The target is a DUF1232 domain-containing protein from the Bacteroidota/Chlorobiota group.

Target sequence: MGNYGRSEKDRQLTVDELTQGIAPEDEDEILDLVDRKLAERRRKHPIRTLLSDVGLLTRMVRDRTFSLAWSSRAVILGALLYFVLPTDATPDFLPVIGYLDDTVVLGIVIRRLSAEIDNYRLHLARR

Starting nanobody, numbered sequentially along the chain: DVQLQASGGGSVQAGGSLRLSCVASQNIVSLSILGWYRQVPGSQRERVALINGDISLYAGSVEGRFTISRDNAKNSIYLQMNNLKPEDSAVYYCRARGLSSYWGQGTQVTVSS

Predicted complex (target, then binder):
């Protein structure tokens, strides 16, 4: 019984935790909440990279001319949900990532989806 | 484990008002995105209103007539419905969402012309 599958399974379980509660019906709701939170925080430039990453992920999901698998869409929506959840949410629901800054969670997702993001940039360049 | 109890539905004439309440069995209201949804038989459940912190969102068909609110101390979510129309008739469900999602059992609203 090898240990290699355990390490990869642990990383996949973290992604699965972000996506478990995401259904296609939640997409518009999450994106609407993101829009409102971005509008609220637009005057605070110290987190400009965070807002840029949120904007990128939002555009990828909203662009119906860009093909994005549900598994990738769910990861993006899970990260965006995490971004909009109340900041005082208890760590009990997120023992591993519940204490993480939004920048860290988005960074993990951006790295995980680097191929999809590169494809989206090419998609935009062809318009 | 977490239960939401919705109440306050009933029958009302068009133009009337109702206030829906939803009480959570545990202290989750301050930690959740909160919402009201409605469903008529044979249709998909539709979003009516959401509240997350100081941000509120409304369906276009109810904006200006409905107000979502919460009371963290009472673990309660409210929907004030004014100027009701027959097309507002539905079963109304409350929802509390973090990474997990909890739904109330629903309360019937019937608006007669």
């Amino acid at each position: 019984m090898g240990n290699y599958g355990r390490s990869e399974k642990d990383r996949q379980l973290t992604v699965d935790e972000l996506t478990q509660g995401i259904a296609p019906e939640d997409e518009d709701e999450i994106l609407d909440l993101v829009d409102r939170k971005l509008a609220e925080r637009r005057r605070k430039h110290p987190i400009r990279t965070l807002l840029s990453d949120v904007g990128l992920l939002t555009r990828m999901v909203r662009d119906r001319t860009f093909s994005l698998a549900w598994s990738s869409r769910a990861v993006i929506l899970g990260a965006l949900l995490y971004f909009v959840l109340p900041t005082d949410a208890t760590p009990d629901f997120l023992p591993v990532i519940g204490y993480l800054d939004d920048t860290v969670v988005l960074g993990i997702v951006i790295r995980r989806l680097s191929a999809e993001i590169d494809n989206y940039r090419l998609h935009l360049a062809r318009r | 484990d977490v239960q939401l109890q919705a109440s306050g539905g009933g029958s009302v004439q068009a133009g009337g008002s109702l206030r829906l309440s939803c009480v959570a069995s545990q202290n989750i209201v301050s930690l959740s995105i909160l919402g009201w949804y409605r469903q008529v038989p044979g249709s998909q459940r539709e979003r009516v209103a959401l509240i997350n912190g100081d941000i509120s969102l409304y369906a276009g068909s109810v904006e200006g007539r409905f107000t979502i609110s919460r009371d963290n101390a009472k673990n309660s979510i409210y929907l004030q419905m004014n100027n009701l129309k027959p097309e507002d008739s539905a079963v109304y469900y409350c929802r509390a969402r973090g990474l997990s999602s909890y739904w109330g059992q629903g309360t019937q609203v019937t608006v007669s012309s």

All structures and binding outcomes here are computed from modeled complexes, not measured.

## Design 1: CDR1 and CDR2

The reference, the best design so far, is initially the starting nanobody. Its S30 grazes target P86, L31 rests on target A89, and L50 lies against target E29 and L33. How would S30V, L31P and L50F together change the interaction?

They are predicted to weaken it, so the reference stands. No reliable pose emerges. Proline may constrain CDR1, or phenylalanine may crowd the target helix, but the effects cannot be separated.

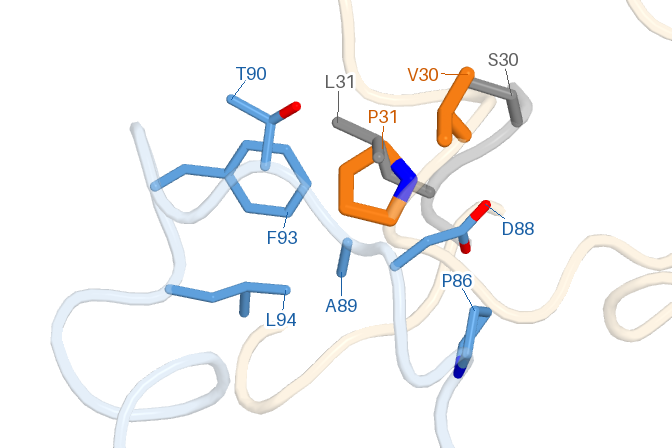
L31P and S30V near target P86, D88, A89 and T90, with old side chains gray, new ones orange and target residues blue. Here and below, any dashes link polar atoms that lie close in one sampled model; only those that persist from model to model count as bonds in the text.

## Design 2: CDR1 and CDR2

Binder I33 packs against target L33 and L85, and binder I55 against target R36 and K37. Do I33A and I55F compromise binding?

Yes, predicted binding suffers, and both are dropped. The modeled pose is uncertain. Alanine plausibly leaves a gap beside the two target leucines, though the new ring could also be responsible.

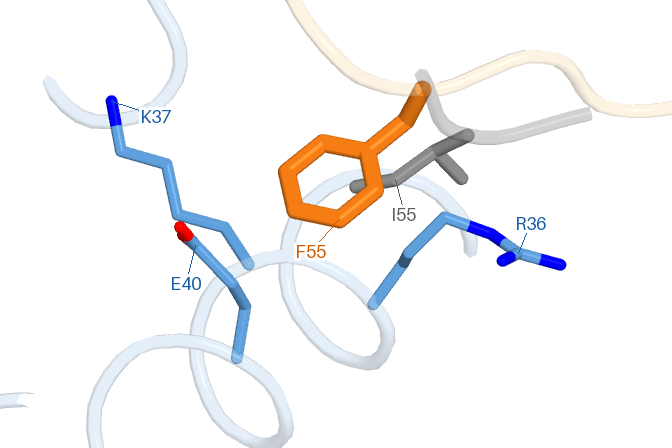
I55F beside target R36, K37 and E40.

## Design 3: CDR2 and CDR3

Binder L50 contacts target E29 and L33. Binder R97 forms a salt bridge with target D26, hydrogen-bonds to the G21 backbone and packs against L81. Do L50S and R97V reduce affinity?

No, predicted affinity seems steady, and the reference is retained. This is surprising given what arginine contributes, but with no trustworthy pose it is weak evidence that either residue is dispensable.

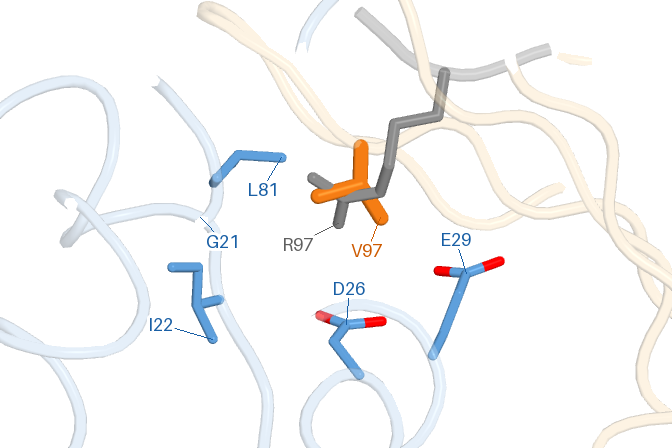
R97V among target G21, D26, E29 and L81.

## Design 4: CDR1

Binder S32 only brushes target P86. Is binding preserved in the S32G variant?

It is preserved and improved in the prediction, making this the new reference. G32 lies lightly against target L85, P86 and A89. Binder L99 gains contact with target L81, while binder L31 leaves target A89. Removing the side chain may let CDR1 settle more comfortably against the target loop.

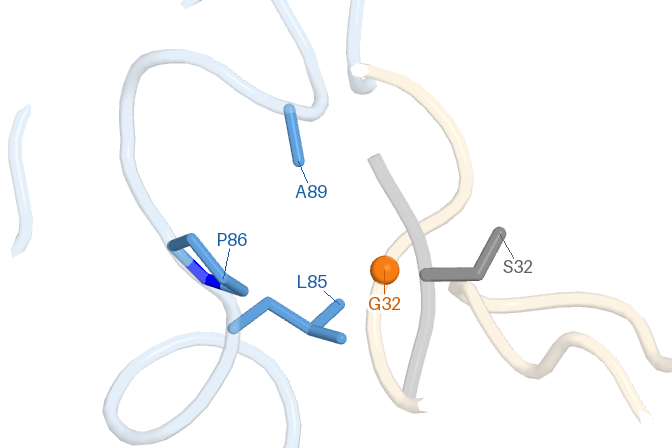
S32G beside target L85, P86 and A89.

## Design 5: CDR1 and CDR3

Binder V29 skims target D88 and A89, while binder R97 bonds to target D26 and the G21 backbone. Is the V29N, R97Y variant a stronger binder?

No, it is predicted to be much weaker and is discarded. The model cannot place it reliably. Tyrosine lacks arginine's charge and may fit poorly, although V29N could share the blame.

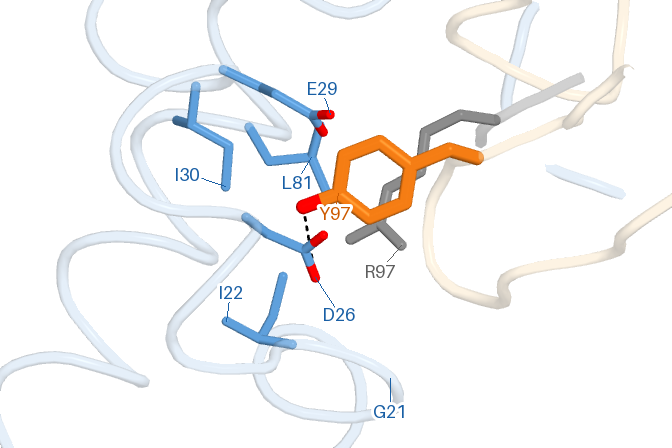
R97Y among target G21, I22, D26 and E29.

## Design 6: CDR3

Binder G98 grazes target L81 and L85, and binder L99 packs against both and against target F93. Keep or toss G98F with L99W?

Toss, as predicted binding worsens. No dependable pose is found. This patch is hydrophobic, but two adjacent aromatic side chains may be more than it can hold.

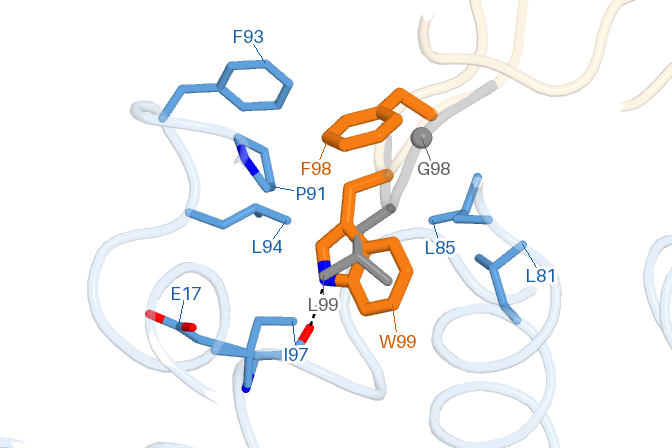
G98F and L99W near target L81, L85, P91 and F93.

## Design 7: CDR1 and CDR2

Binder V29 lightly touches target D88 and A89, and binder L50 meets target E29 and L33. Binder N52 hydrogen-bonds to the backbone of target V84 and rests on P86. How would V29L, L50S and N52Y change the interaction?

They are expected to weaken it greatly, and none is kept. The pose is unresolved. L50S also appears in the neutral design 3, which casts some suspicion on the other two. Tyrosine probably cannot reproduce asparagine's short reach to the target backbone.

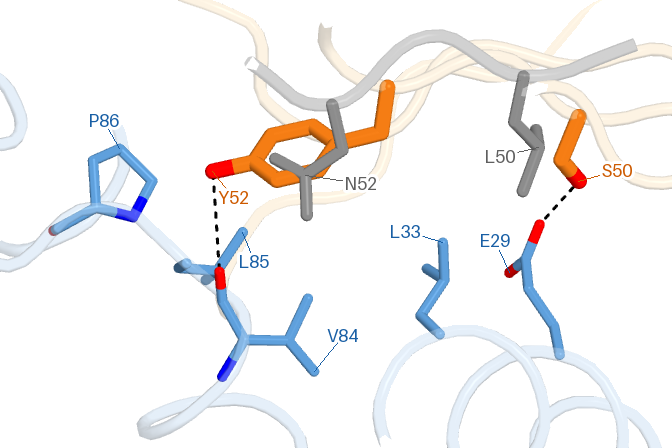
N52Y and L50S near target E29, L33, V84 and P86.

## Design 8: all three CDRs

Binder S30 rests on target A89, the backbone of binder S56 hydrogen-bonds to target R36, and binder S100 has no lasting contact. Do S30G, S56D and S100R compromise binding?

No, they strengthen predicted binding, and all three enter the reference. R100 forms a salt bridge with target E17 and a hydrogen bond with Q20. G30 skims target D88, A89 and T90. D56 only grazes target R36, and binder L57 loses contact with target D32. Arginine reaching an acidic partner is an appealing explanation, but no substitution is isolated here.

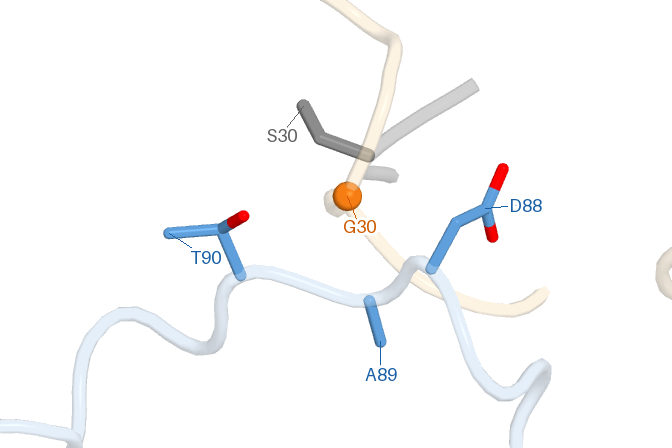
S30G beside target D88, A89 and T90.

## Design 9: CDR3

Binder R97 still engages target D26, L81 and the G21 backbone. Does R97F reduce affinity?

Yes, predicted affinity falls sharply, so arginine stays. No credible pose remains. Phenylalanine can make neither polar bond, yet neither can the valine of the neutral design 3. Together with the tyrosine result, this suggests that a bulky ring is a problem beyond the lost charge.

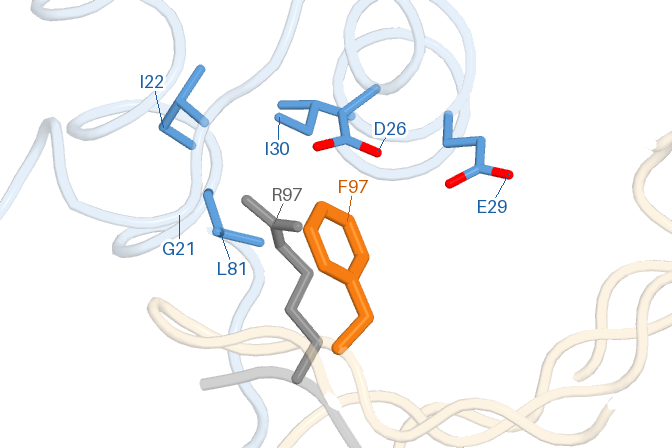
R97F among target G21, D26, E29 and L81.

## Design 10: CDR1 and CDR3

Binder G30 lies lightly against target D88, A89 and T90, and binder Y102 has no consistent partner. Is binding preserved with G30A and Y102W?

No, it is predicted to decline, and the reference holds. A30 packs against target T90, while W102 finds no stable contact. These contacts do not explain the loss, though CDR1 may need glycine's backbone freedom.

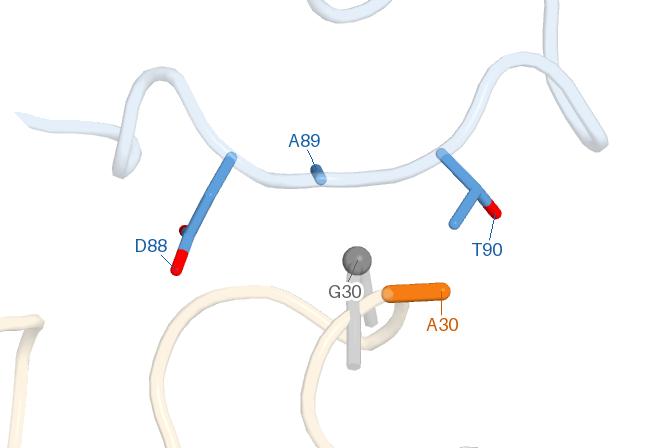
G30A beside target D88, A89 and T90.

## Design 11: CDR3

Binder G98 brushes target L81 and L85. Binder L99 now sits among target L18, L81, Y82, L85 and F93. Is the G98N, L99I variant a stronger binder?

Yes, it is predicted to be stronger and becomes the reference. N98 hydrogen-bonds to the backbone of target T90 and D92 and packs against P91 and D92. I99 keeps the hydrophobic contacts except L81, and binder R100 gains packing and a backbone hydrogen bond with target D92. The pair probably works because a small amide secures the target loop while an aliphatic neighbor still fills the hydrophobic patch.

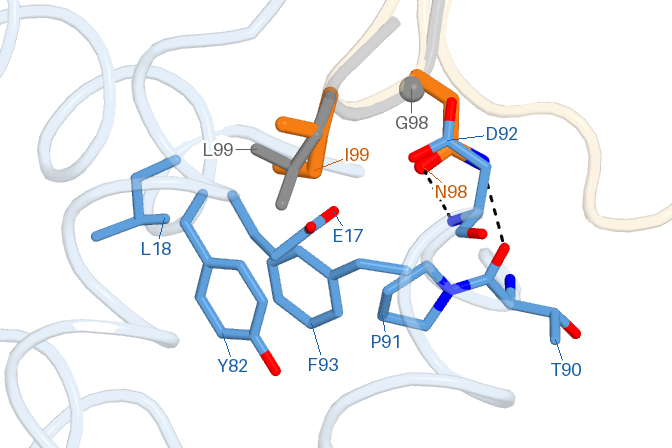
G98N and L99I near target L18, Y82, T90, D92 and F93.

## Design 12: CDR1 and CDR2

Binder L34 makes no sustained target contact, and binder D56 just reaches target R36. Keep or toss L34V with D56I?

Toss, since modeled binding is poorer. V34 remains out of contact, and I56 still grazes target R36. Elsewhere, binder G30 and N98 lose their hydrogen bonds to the backbone of target T90. New contacts, including a salt bridge from binder R47 to target E29, apparently do not compensate.

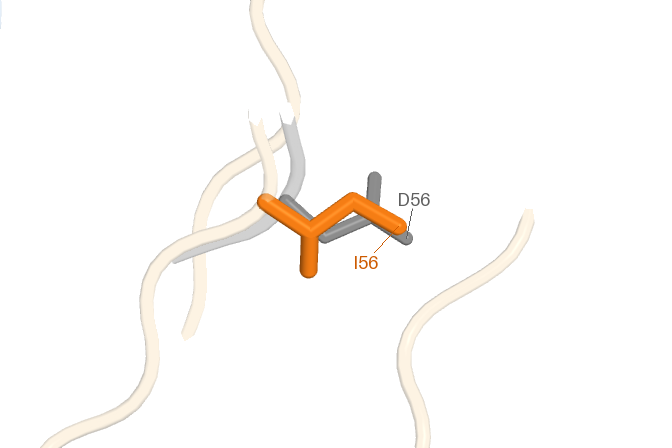
D56I, with no target residue close enough to be drawn.

## Design 13: CDR1

Binder L34, which has no regular target partner, is now changed alone. How would L34V affect the interaction?

It is predicted to weaken it, so leucine stays. V34 makes no stable contact either, yet binder N98 loses its hydrogen bonds to target T90 and D92. Leucine may support the binding loops from within the nanobody. This substitution could therefore account for design 12 without any harm from D56I.

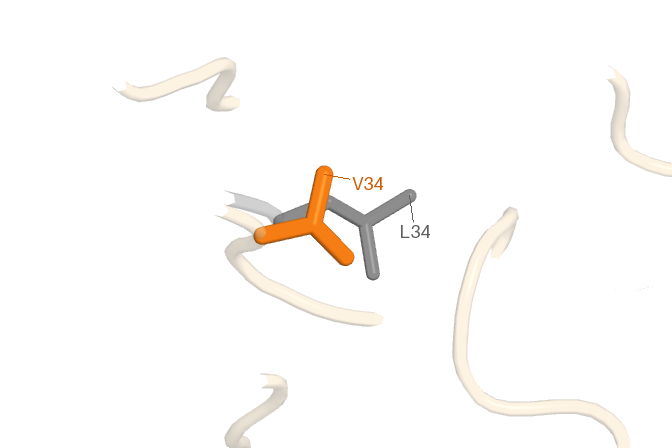
L34V, with no target residue near enough to appear.

## Design 14: all three CDRs

Binder V29 grazes target D88, binder L57 packs against target L33 and R36, and binder R95 forms salt bridges with target D26 and E29. Do V29I, L57R and R95P compromise binding?

Yes, severely in the prediction, and all are rejected. With no reliable pose, the causes are conjecture. Proline removes the charge facing the acidic pair and may distort the base of CDR3, while R57 could be repelled by target R36.

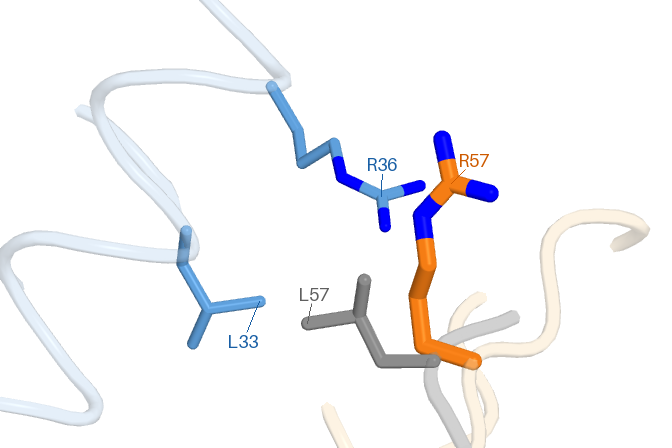
L57R near target L33 and R36, with the variant laid onto the earlier design's pose.

## Design 15: CDR3

Binder R95 pairs with target D26 and E29, and binder N98 bonds to the backbone of target T90 and D92. Do R95N and N98V reduce affinity?

Yes, computed affinity drops steeply, and the reference is unchanged. The pose is again uncertain. Asparagine cannot form salt bridges and valine's side chain cannot hydrogen-bond, so two polar anchors are probably lost together.

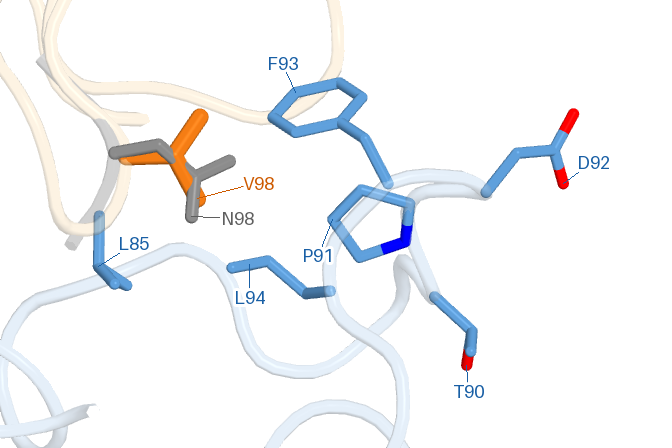
N98V near target T90, P91, D92 and F93.

## Design 16: CDR1

Binder L31 has no persistent target contact in the reference. Is binding preserved in the L31Y variant?

No, predicted binding is greatly reduced, and the variant is set aside. Y31 only brushes target P86 and A89, while binder G30 and N98 lose their hydrogen bonds to target T90. In this version of CDR1, the ring seems to disturb the fit against the target loop.

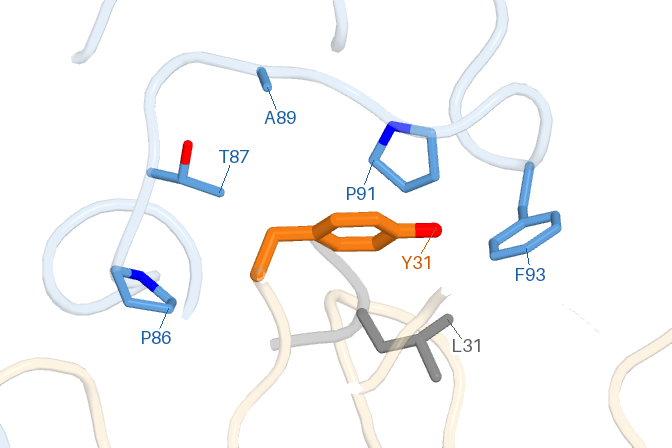
L31Y near target P86, T87, A89 and P91, with the old binder laid onto the new pose.

## Design 17: CDR3

Binder R100 now packs against target Q20 and D92, with a backbone hydrogen bond to D92. Is the R100F variant a stronger binder?

No, it is predicted to be far weaker, so R100 remains. F100 keeps only the contact with target Q20, and binder N98 loses its hydrogen bonds to target T90 and D92. A flexible, positive side chain probably suits these acidic surroundings better and helps hold CDR3 in place.

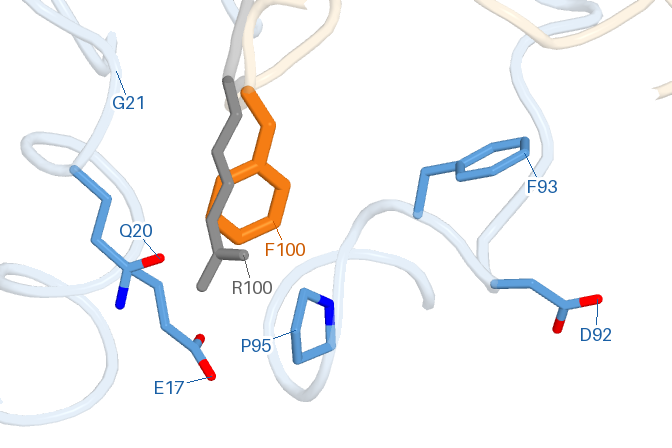
R100F near target E17, Q20 and D92.

## Design 18: CDR1 and CDR3

Binder G32 skims target L85, P86 and A89, while binder N98 bonds to the backbone of target T90 and D92. Keep or toss G32V with N98A?

Toss, because binding is expected to worsen. V32 packs against target F93, and A98 against target L85 and L94. However, the asparagine's hydrogen bonds disappear, as do those from binder G30 to target T90 and binder R100 to target D92. Hydrophobic contact seems a poor exchange for this network.

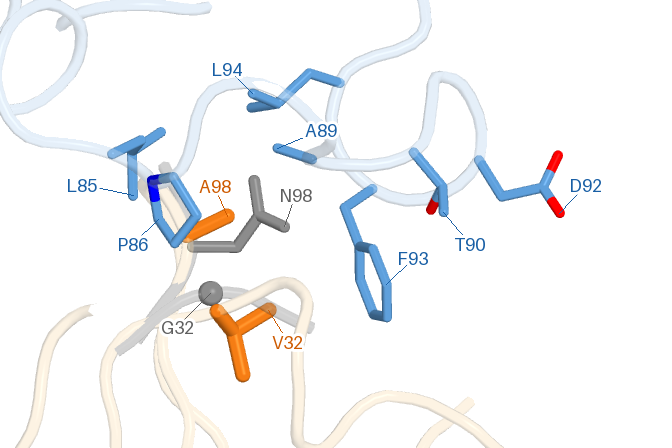
G32V and N98A near target L85, T90, F93 and L94.

## Design 19: CDR1

Binder V29 lightly touches target D88, and binder L31 has no steady partner. How would V29A and L31Y change the interaction?

They are predicted to strengthen it, and both join the reference. A29 still grazes target D88, and Y31 has no lasting contact. Binder I33 gains packing with target L33, and binder N98 with target L85. N98 lets go of target D92, but the hydrogen bonds to target T90 survive. Only V29A separates this design from design 16, so alanine may make room for tyrosine within CDR1. The direct contacts do not explain the gain, and V29A alone is untested.

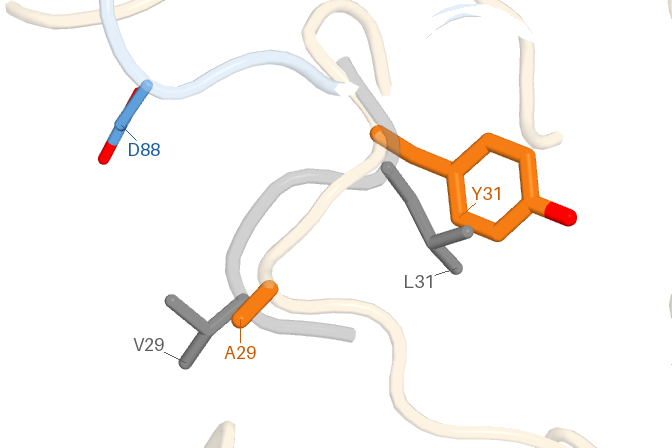
V29A and L31Y near target D88.

## What the target wants

Design 19 is the best overall, with far better predicted binding than the start and a confidently modeled interface. It carries V29A, S30G, L31Y, S32G, S56D, G98N, L99I and S100R.

Final sequence: DVQLQASGGGSVQAGGSLRLSCVASQNIAGYGILGWYRQVPGSQRERVALINGDIDLYAGSVEGRFTISRDNAKNSIYLQMNNLKPEDSAVYYCRARNIRSYWGQGTQVTVSS

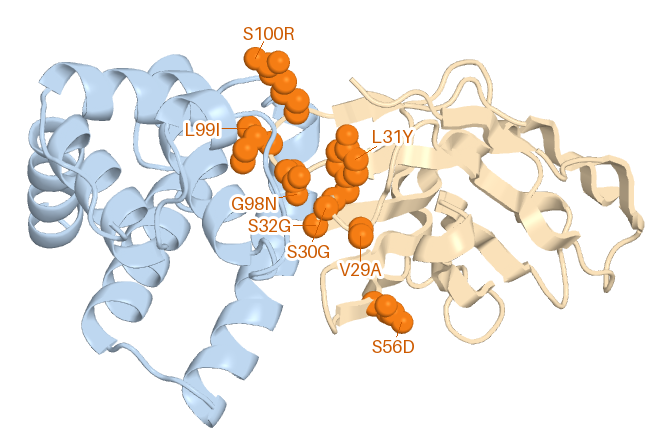
The final complex, with the target pale blue, the binder pale orange and side chains that differ from the start as orange spheres.

The predictions favor positive charge facing the target's acidic residues D26, E29 and D32, supplied by binder R95, R97 and R47, with binder Y37 also hydrogen-bonding to target E29. They favor arginine at binder position 100 too, although its final contact is with target Q20.

Aliphatic side chains suit the hydrophobic surfaces. Binder I99 meets target L18, L81, Y82 and F93, and binder I33 meets target L33 and L85. Binder L50, I55 and L57 line the target helix from E29 to R36, though none is tested alone.

The target loop appears to want backbone partners. Binder N52 bonds to target V84 just before it, and binder G30 and N98 bond to target T90, where lost hydrogen bonds recur among the weaker predictions. Nearby, the models favor glycine at binder positions 30 and 32, with L34 kept as likely internal support.

The predictions argue against phenylalanine at binder positions 97 and 100, paired aromatics at 98 and 99, trading away the polar groups at 95 and 98, and tyrosine at 31 while valine remains at 29.